A binder for this site on ribosome-binding factor A, from the Terrabacteria group, has to satisfy several kinds of chemistry at once. Acidic side chains on the target's helices lie alongside hydrophobic patches, strand threonines and backbone groups available for hydrogen bonding. All structures and binding outcomes here are computed, not measured.

Target sequence: MSNIKTERISDALIEQISYIIANEVKNGNIKFVTITDVKVSSDLSYAKVYFTVLDESKINETTKALKEASGFIRHELRDRVDIRQIPELTFVYDESIKHAQKIEDIIDKLHEEGK

Starting minibinder: QAERVLIAKRILLKLARELNAAPPGRRPDVQRRIEAYFDEILRIARNAGGDHEFASKLRRTVYAFRFTVGEFERAQQ

Here is the predicted structure of the unmutated complex.
């Protein structure tokens, strides 16, 4: 989906979901979660929310906790994003980061640290 | 461009994990490296030349990791 309207909605969702998880969710099992992408359906009925965690041993536990919190997060979004419909949220672990390791070995100049 | 976004995510995740594992004396150095990467990624997004999807994905990456780094800093207080 490369529609600019959908991209603006995805930007708003990732921003506010990240805020809600960091500041409003009081669940000790949802800690250090990074929302890496949000892909929203064109009719705004559904969104995949991609995430990663600092401790990979907690992927399954974190996924379960996010699923249980999804209703709360969706409710909180109603007052934070200006769209006609808040999509249902499905939290998915971002597997793509693991598969980028060979790209990291080549390291394009854009991301190199000169120190 | 999609590969560059993945590289940015990979680098920032690796640095966030390094920050989490670093002894207190090393943490300011790791945090400065993260901030430098945030600045560079945002600069690239500003100069993306109309590639809105690429620019947007870069900004999302920085914003997401900013919250994670902030959460770590608060936990140290």
């Amino acid at each position: 989906m490369s529609n600019i309207k959908t991209e603006r909605i995805s930007d708003a969702l990732i921003e506010q979901i990240s805020y809600i998880i960091a500041n409003e969710v009081k669940n000790g099992n949802i800690k250090f979660v990074t929302i890496t992408d949000v892909k929203v359906s064109s009719d705004l009925s559904y969104a995949k929310v991609y995430f990663t965690v600092l401790d990979e041993s907690k992927i399954n536990e974190t996924t379960k906790a996010l699923k249980e919190a999804s209703g709360f997060i969706r409710h909180e979004l109603r007052d934070r994003v200006d769209i006609r419909q808040i999509p249902e949220l499905t939290f998915v672990y971002d597997e793509s980061i693991k598969h980028a390791q060979k790209i990291e070995d080549i390291i394009d100049k854009l991301h190199e640290e000169g120190k | 461009q999609a590969e560059r976004v993945l590289i940015a995510k990979r680098i920032l995740l690796k640095l966030a994990r390094e920050l989490n594992a670093a002894p207190p004396g090393r943490r300011p150095d790791v945090q400065r490296r993260i901030e430098a990467y945030f600045d560079e990624i945002l600069r690239i997004a500003r100069n993306a030349g109309g590639d809105h999807e690429f620019a947007s994905k870069l900004r999302r990456t920085v914003y997401a990791f900013r919250f994670t780094v902030g959460e770590f800093e608060r936990a140290q207080q």

The binder meets the target mainly through its helices 1 and 3. Each design is compared with the baseline, the best sequence so far. Target residues are labelled as such, and all others belong to the binder.

Ala8Gln/Ile11Leu/Arg17Asp, all in helix 1, is evaluated for binding, and the predicted effect is unfavorable. Ala8 and Ile11 make little contact, but Arg17 hydrogen-bonds to the backbone of target Val53 and Leu54 and forms a salt bridge with target Glu56. The variant cannot be placed reliably. An aspartate could repel that glutamate, though the mutations are not separated.

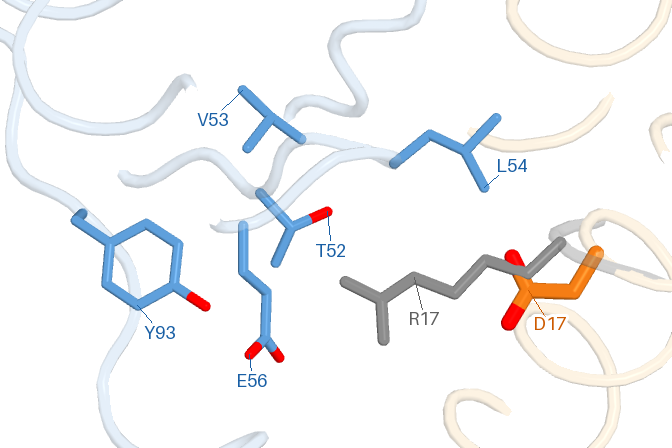
Arg17Asp near target Val53, Leu54 and Glu56, with the old side chain gray, the new one orange and target residues blue. Dashes in these pictures mark polar contacts in a single prediction; the text goes by what most predictions agree on, which may be fewer bonds.

Arg60Asn, in helix 3, moves predicted binding sharply upward. The arginine forms salt bridges with target Glu7, Asp11 and Asp37. Asparagine gives these up, hydrogen-bonds to the backbone of target Asp11 and stays against target Ile14. Lys57 now pairs with target Glu7 and Phe67 reaches target Ala22, while Phe72 slips off target Phe32. A compact residue may let the helix seat better, even on an acidic surface. This design becomes the baseline.

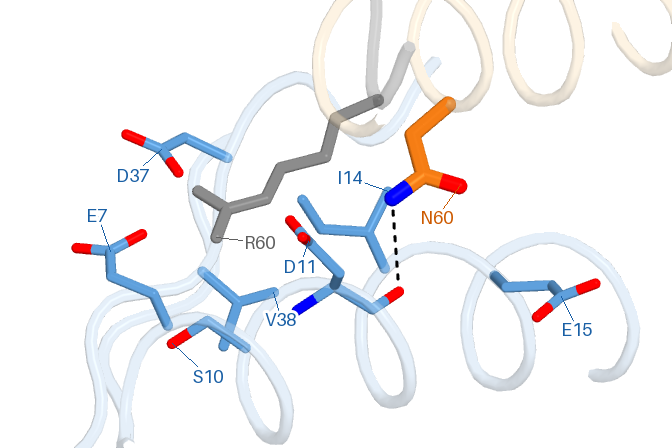
Arg60Asn among target Glu7, Asp11, Ile14 and Asp37.

The predicted consequence of Ser56Arg is greatly weakened binding. This helix 3 serine hydrogen-bonds to target Asp11. Arginine makes a salt bridge there and lies against target Glu7, which loses its contacts with Glu53 and Lys57. The longer side chain may displace its neighbors in this background.

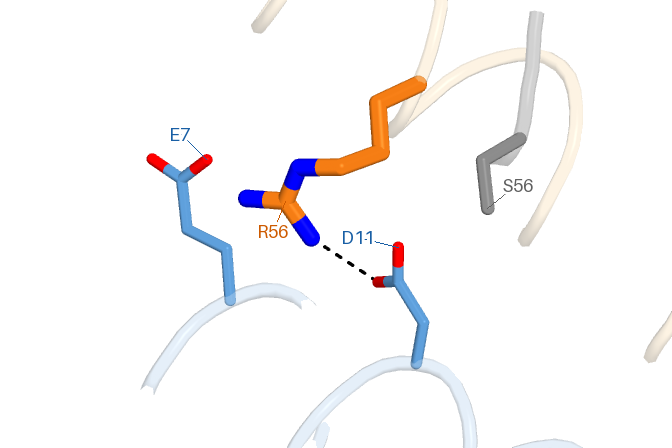
Ser56Arg beside target Glu7 and Asp11.

For Lys9Arg, the computed call on binding is strongly unfavorable. In helix 1, Lys9 hydrogen-bonds to the backbone of target Thr36 and rests against target Thr36 and Ile97. Arginine keeps the threonine contacts but loses the isoleucine, and the Lys57 salt bridge also disappears. With charge unchanged, side-chain shape is the likely issue.

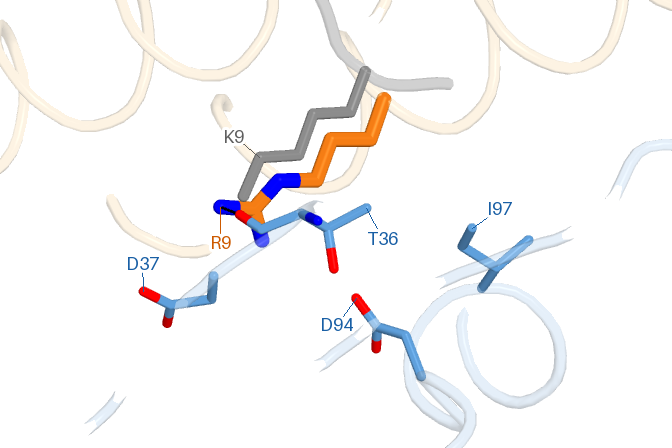
Lys9Arg with target Thr36, Asp37, Asp94 and Ile97.

Lys9His/Tyr63Trp/Phe67Asp sends predicted binding steeply downward. In the baseline, Tyr63 leans on target Glu15, and its helix 3 neighbor Phe67 covers target Ser18, Tyr19 and Ala22. No dependable complex emerges for the variant. Losing the phenyl ring and the reach of Lys9 could both be costly.

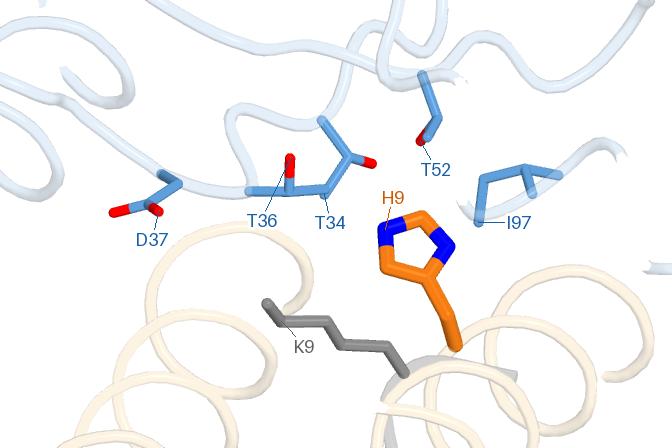
Lys9His near target Thr36 and Ile97.

Asn60Arg/Phe65Ser/Glu71Ile results in much weaker modelled binding. It restores the less favored arginine at 60, removes the ring resting on target Thr34, and takes away the glutamate that hydrogen-bonds to the backbone of target Phe32. The new binding arrangement is uncertain, so these helix 3 losses are inferred from the baseline.

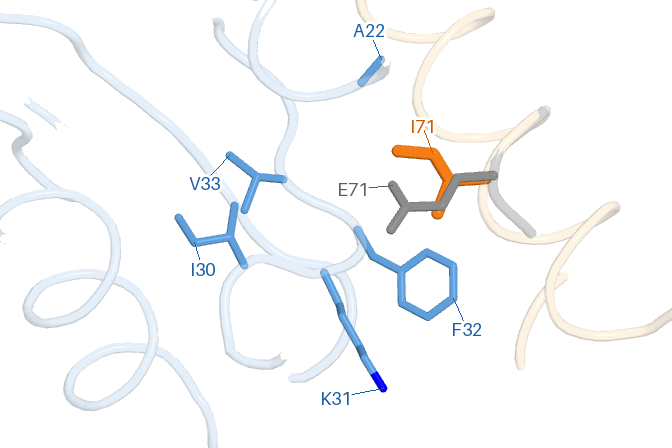
Glu71Ile laid onto the earlier design's pose, near target Lys31, Phe32 and Val33.

On evaluation, Lys9His/Arg10Met/Ala64His is predicted to be highly unfavorable. Arg10 normally lies along target Ile97 and Gln101, while Ala64 in helix 3 just grazes target Ser18, Thr34 and Ile35. The variant has no trustworthy placement. Histidine might be too short at 9 or too bulky at 64, but neither effect is isolated.

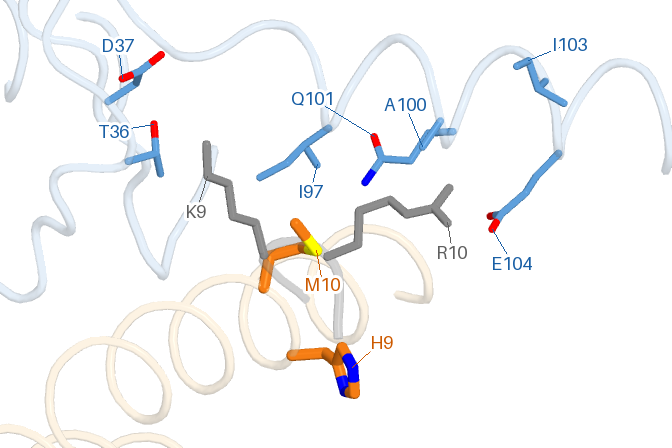
Arg10Met and Lys9His with target Thr36, Ile97 and Gln101.

Arg10Tyr/Ser56Arg/Gly70Asn moves predicted binding in no clear direction, and the baseline stays. Tyr10 keeps the contacts with target Ile97 and Gln101 and adds target Ala100. Arg56 again pairs with target Asp11. Position 70 remains out of contact, though nearby Arg74 gains hydrogen bonds to target Ala22 and Asn23. Since Ser56Arg alone is very costly, one or both companions appear to compensate.

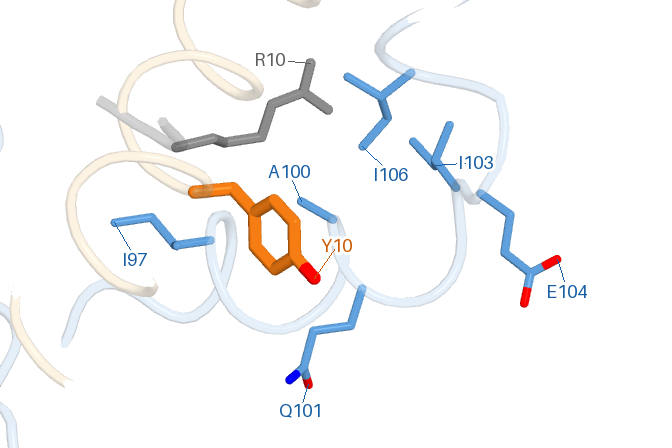
Arg10Tyr beside target Ile97, Ala100 and Gln101.

The expected consequence of Arg17Phe is a large loss of binding. The ring still touches target Leu54, but it cannot reproduce arginine's backbone hydrogen bonds or its salt bridge with target Glu56. Thr68 also loses its hydrogen bond to target Val33. Packing alone seems a poor substitute for these polar contacts.

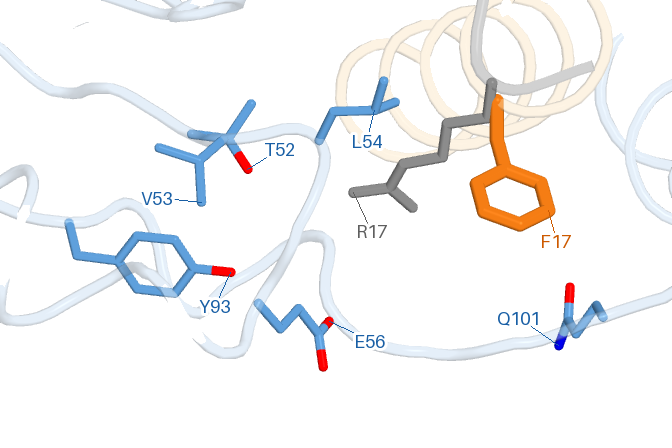
Arg17Phe with target Val53, Leu54 and Glu56.

Arg74Lys, near the end of helix 3, receives an unfavorable call for predicted binding. Arginine only brushes target Ala22, and lysine makes no lasting contact. Tyr37 and Phe72 even gain packing, so the contacts do not readily explain the decline.

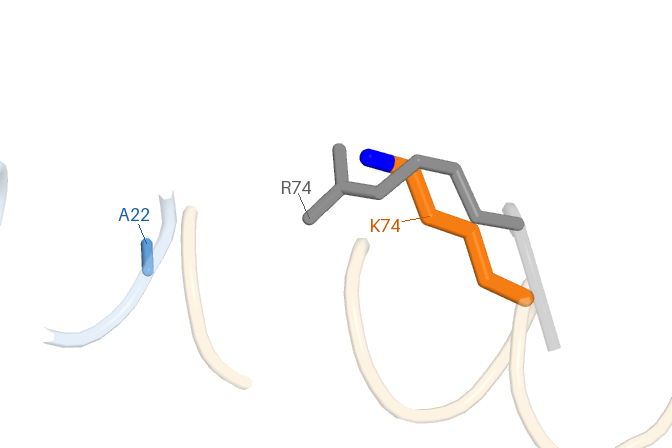
Arg74Lys near target Ala22.

With Leu6Pro/Arg10Leu/Leu13Val, modelled binding falls a long way. Leu6 sits against target Ile97 and Ala100, whereas proline holds neither. Leu10 trades target Gln101 for target Ile106, and shortening Leu13 loses target Thr52. New contacts elsewhere, including a Lys9 salt bridge to target Asp94, do not make up the difference. Proline may also distort helix 1.

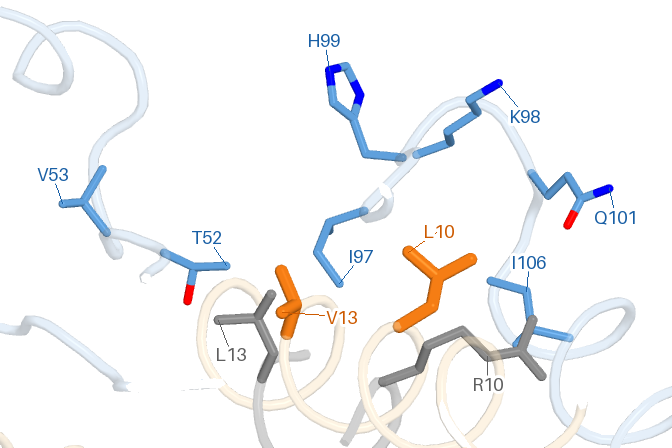
Arg10Leu and Leu13Val among target Thr52, Ile97, Gln101 and Ile106.

Lys9Leu is predicted to weaken binding severely. Leucine offers hydrocarbon but no amine to hydrogen-bond to the backbone of target Thr36, and the complex is no longer modelled with confidence. Together with Lys9Arg, this suggests that the position needs both a slender chain and a donor at its tip.

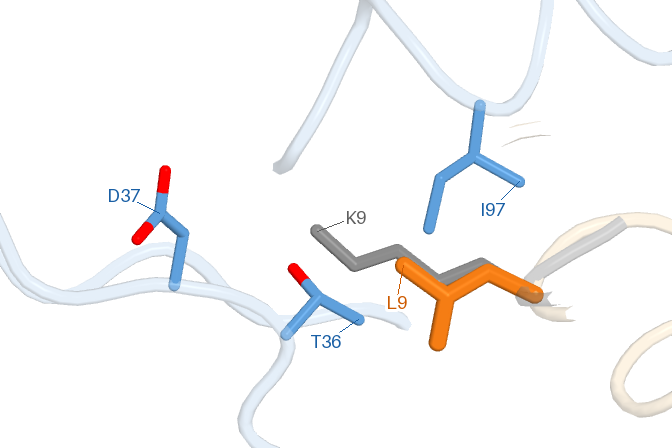
Lys9Leu laid onto the earlier design's pose, beside target Thr36, Asp37 and Ile97.

Ile11Tyr is assessed for binding, and the computed verdict is unfavorable. Isoleucine sits at the fringe of target Glu104, and tyrosine finds no steady partner. Arg17 loses its packing against target Glu56, but the contacts offer no clear cause.

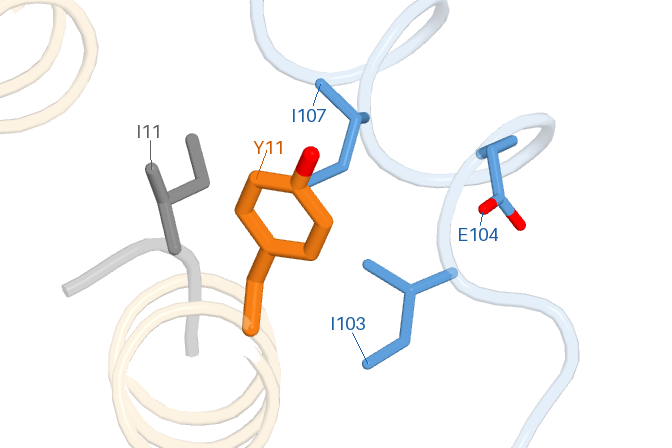
Ile11Tyr near target Ile103, Glu104 and Ile107.

For Tyr63Arg, the direction of predicted binding is downward. Arginine keeps the packing against target Glu15 and adds a salt bridge to it. However, Lys57 parts from target Glu7 and Glu71 from target Lys31. The ring may support the placement of helix 3 better than an added charge pair does.

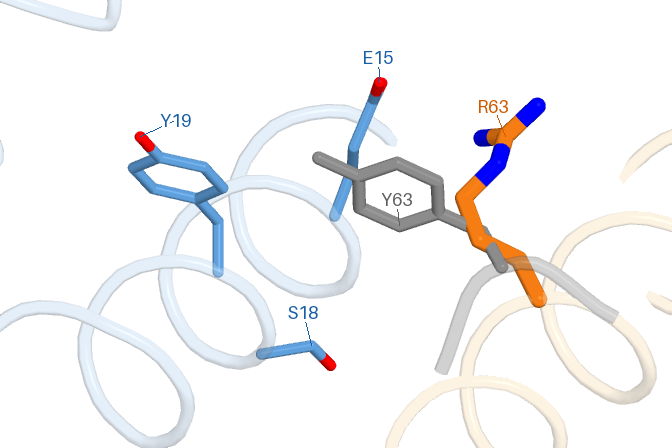
Tyr63Arg with target Glu15, Ser18 and Tyr19.

The computed consequence of Asn60Lys is far weaker binding. Lysine forms a salt bridge with target Glu15, giving up asparagine's hydrogen bond to target Asp11 and its contact with target Ile14. Both long cations now rank well below asparagine, which suggests that fit matters more here than complementary charge.

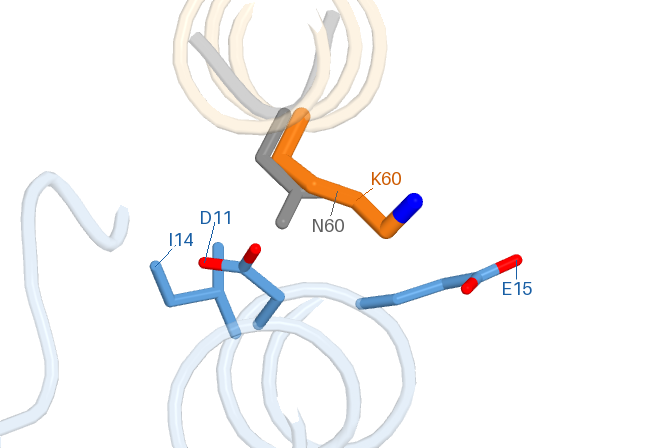
Asn60Lys beside target Asp11, Ile14 and Glu15.

The call on Ile11Arg/Leu13Asn/Tyr63Arg is unfavorable for predicted binding. Arg11 turns a marginal contact with target Glu104 into a salt bridge. Asn13 keeps target Ile97 but loses target Thr52, and Arg63 touches target Glu15 without a salt bridge. Tyr63Arg is already detrimental alone, so this says little about Arg11.

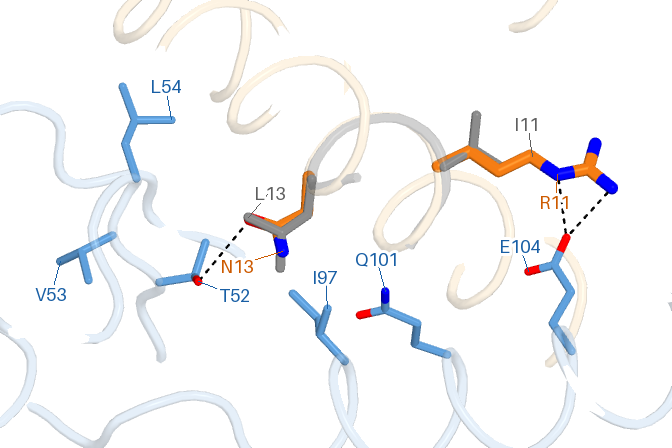
Leu13Asn and Ile11Arg with target Thr52, Ile97 and Glu104.

Arg10Tyr/Ile11Arg/Phe72Ile shifts predicted binding strongly upward. Tyr10 spreads over target Ile97, Ala100, Gln101 and Glu104, a broader patch than arginine covers, and Arg11 pairs with that same glutamate. In helix 3, Ile72 settles against target Phe32 and Leu54, where phenylalanine has only a glancing contact with the former. These gains apparently outweigh losses that include the Lys57 salt bridge, though no single mutation can take the credit. All three enter the baseline.

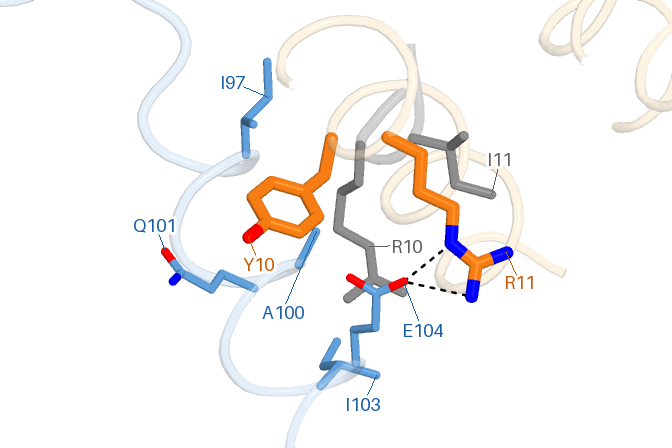
Arg10Tyr and Ile11Arg against target Ile97, Ala100, Gln101 and Glu104.

Leu13Tyr/Tyr63Lys/Ala75Val leads to weaker predicted binding than the new baseline. Tyr13 retains target Thr52 and adds hydrogen bonds to target Val53 and Glu56, while Val75 closes onto target Phe32. Yet Lys63 scarcely reaches target Glu15, Lys9 leaves the backbone of target Thr36 for target Asp94 and Ser96, and Arg17 loses its bond to target Val53. The larger residue at 13 may disturb its neighbors, and losing the ring at 63 may contribute.

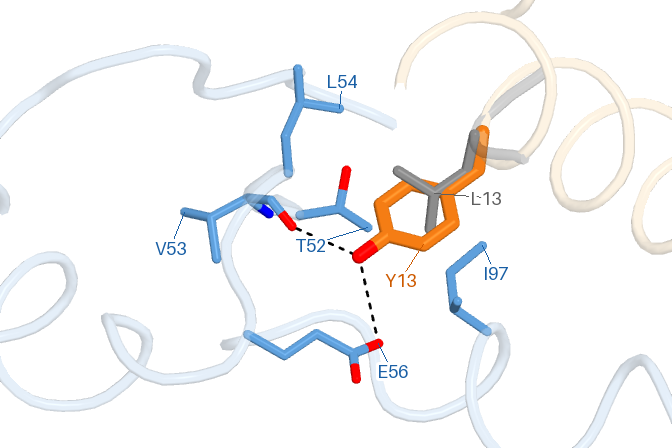
Leu13Tyr among target Thr52, Val53, Leu54, Glu56 and Ile97.

The best design in the series carries Arg10Tyr/Ile11Arg/Arg60Asn/Phe72Ile. It ranks far above the start in predicted binding, and its interface is modelled with confidence.

Final sequence: QAERVLIAKYRLLKLARELNAAPPGRRPDVQRRIEAYFDEILRIARNAGGDHEFASKLRNTVYAFRFTVGEIERAQQ

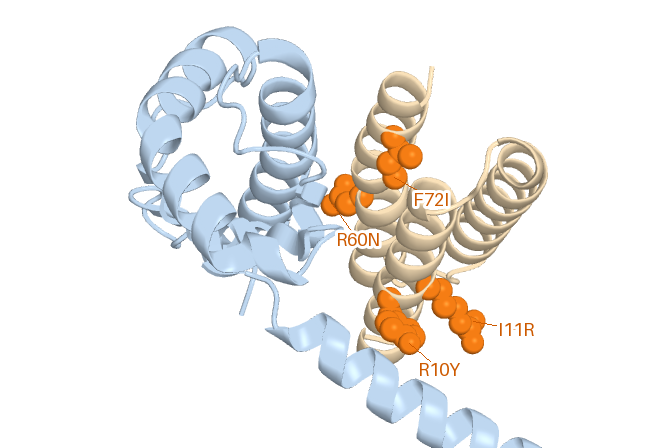
The whole final complex, with the target pale blue, the binder pale orange and side chains that differ from the start as orange spheres.

On helix 1, the predictions favor Lys9 and Arg17, whose side chains hydrogen-bond to the target backbone. Every single substitution tried at either position is very costly, even arginine for lysine. Around them, the preferred set has leucines at 6 and 13, a tyrosine at 10 spanning the target helix from Ile97 to Glu104, and an arginine at 11 paired with target Glu104. The support for that set comes from combined mutations.

On helix 3, the clearest predicted preference is for a compact, neutral hydrogen-bonding residue at 60, with asparagine meeting target Asp11 and Ile14. Serine is favored at 56, and tyrosine at 63 against target Glu15. Phe65, Phe67 and Ile72 supply hydrophobic packing, while Thr68 and Glu71 hydrogen-bond to the backbone of target Val33 and Phe32, respectively, though none of these is tested alone. Arginine is preferred to lysine at 74 for reasons that remain unclear.

The predictions argue against placing long cations at 56, 60 or 63 simply because the facing target helix is acidic. As single mutations, each forms a salt bridge and still lowers expected binding. They favor side chains that fit the available space and preserve the hydrogen bonds to the target backbone.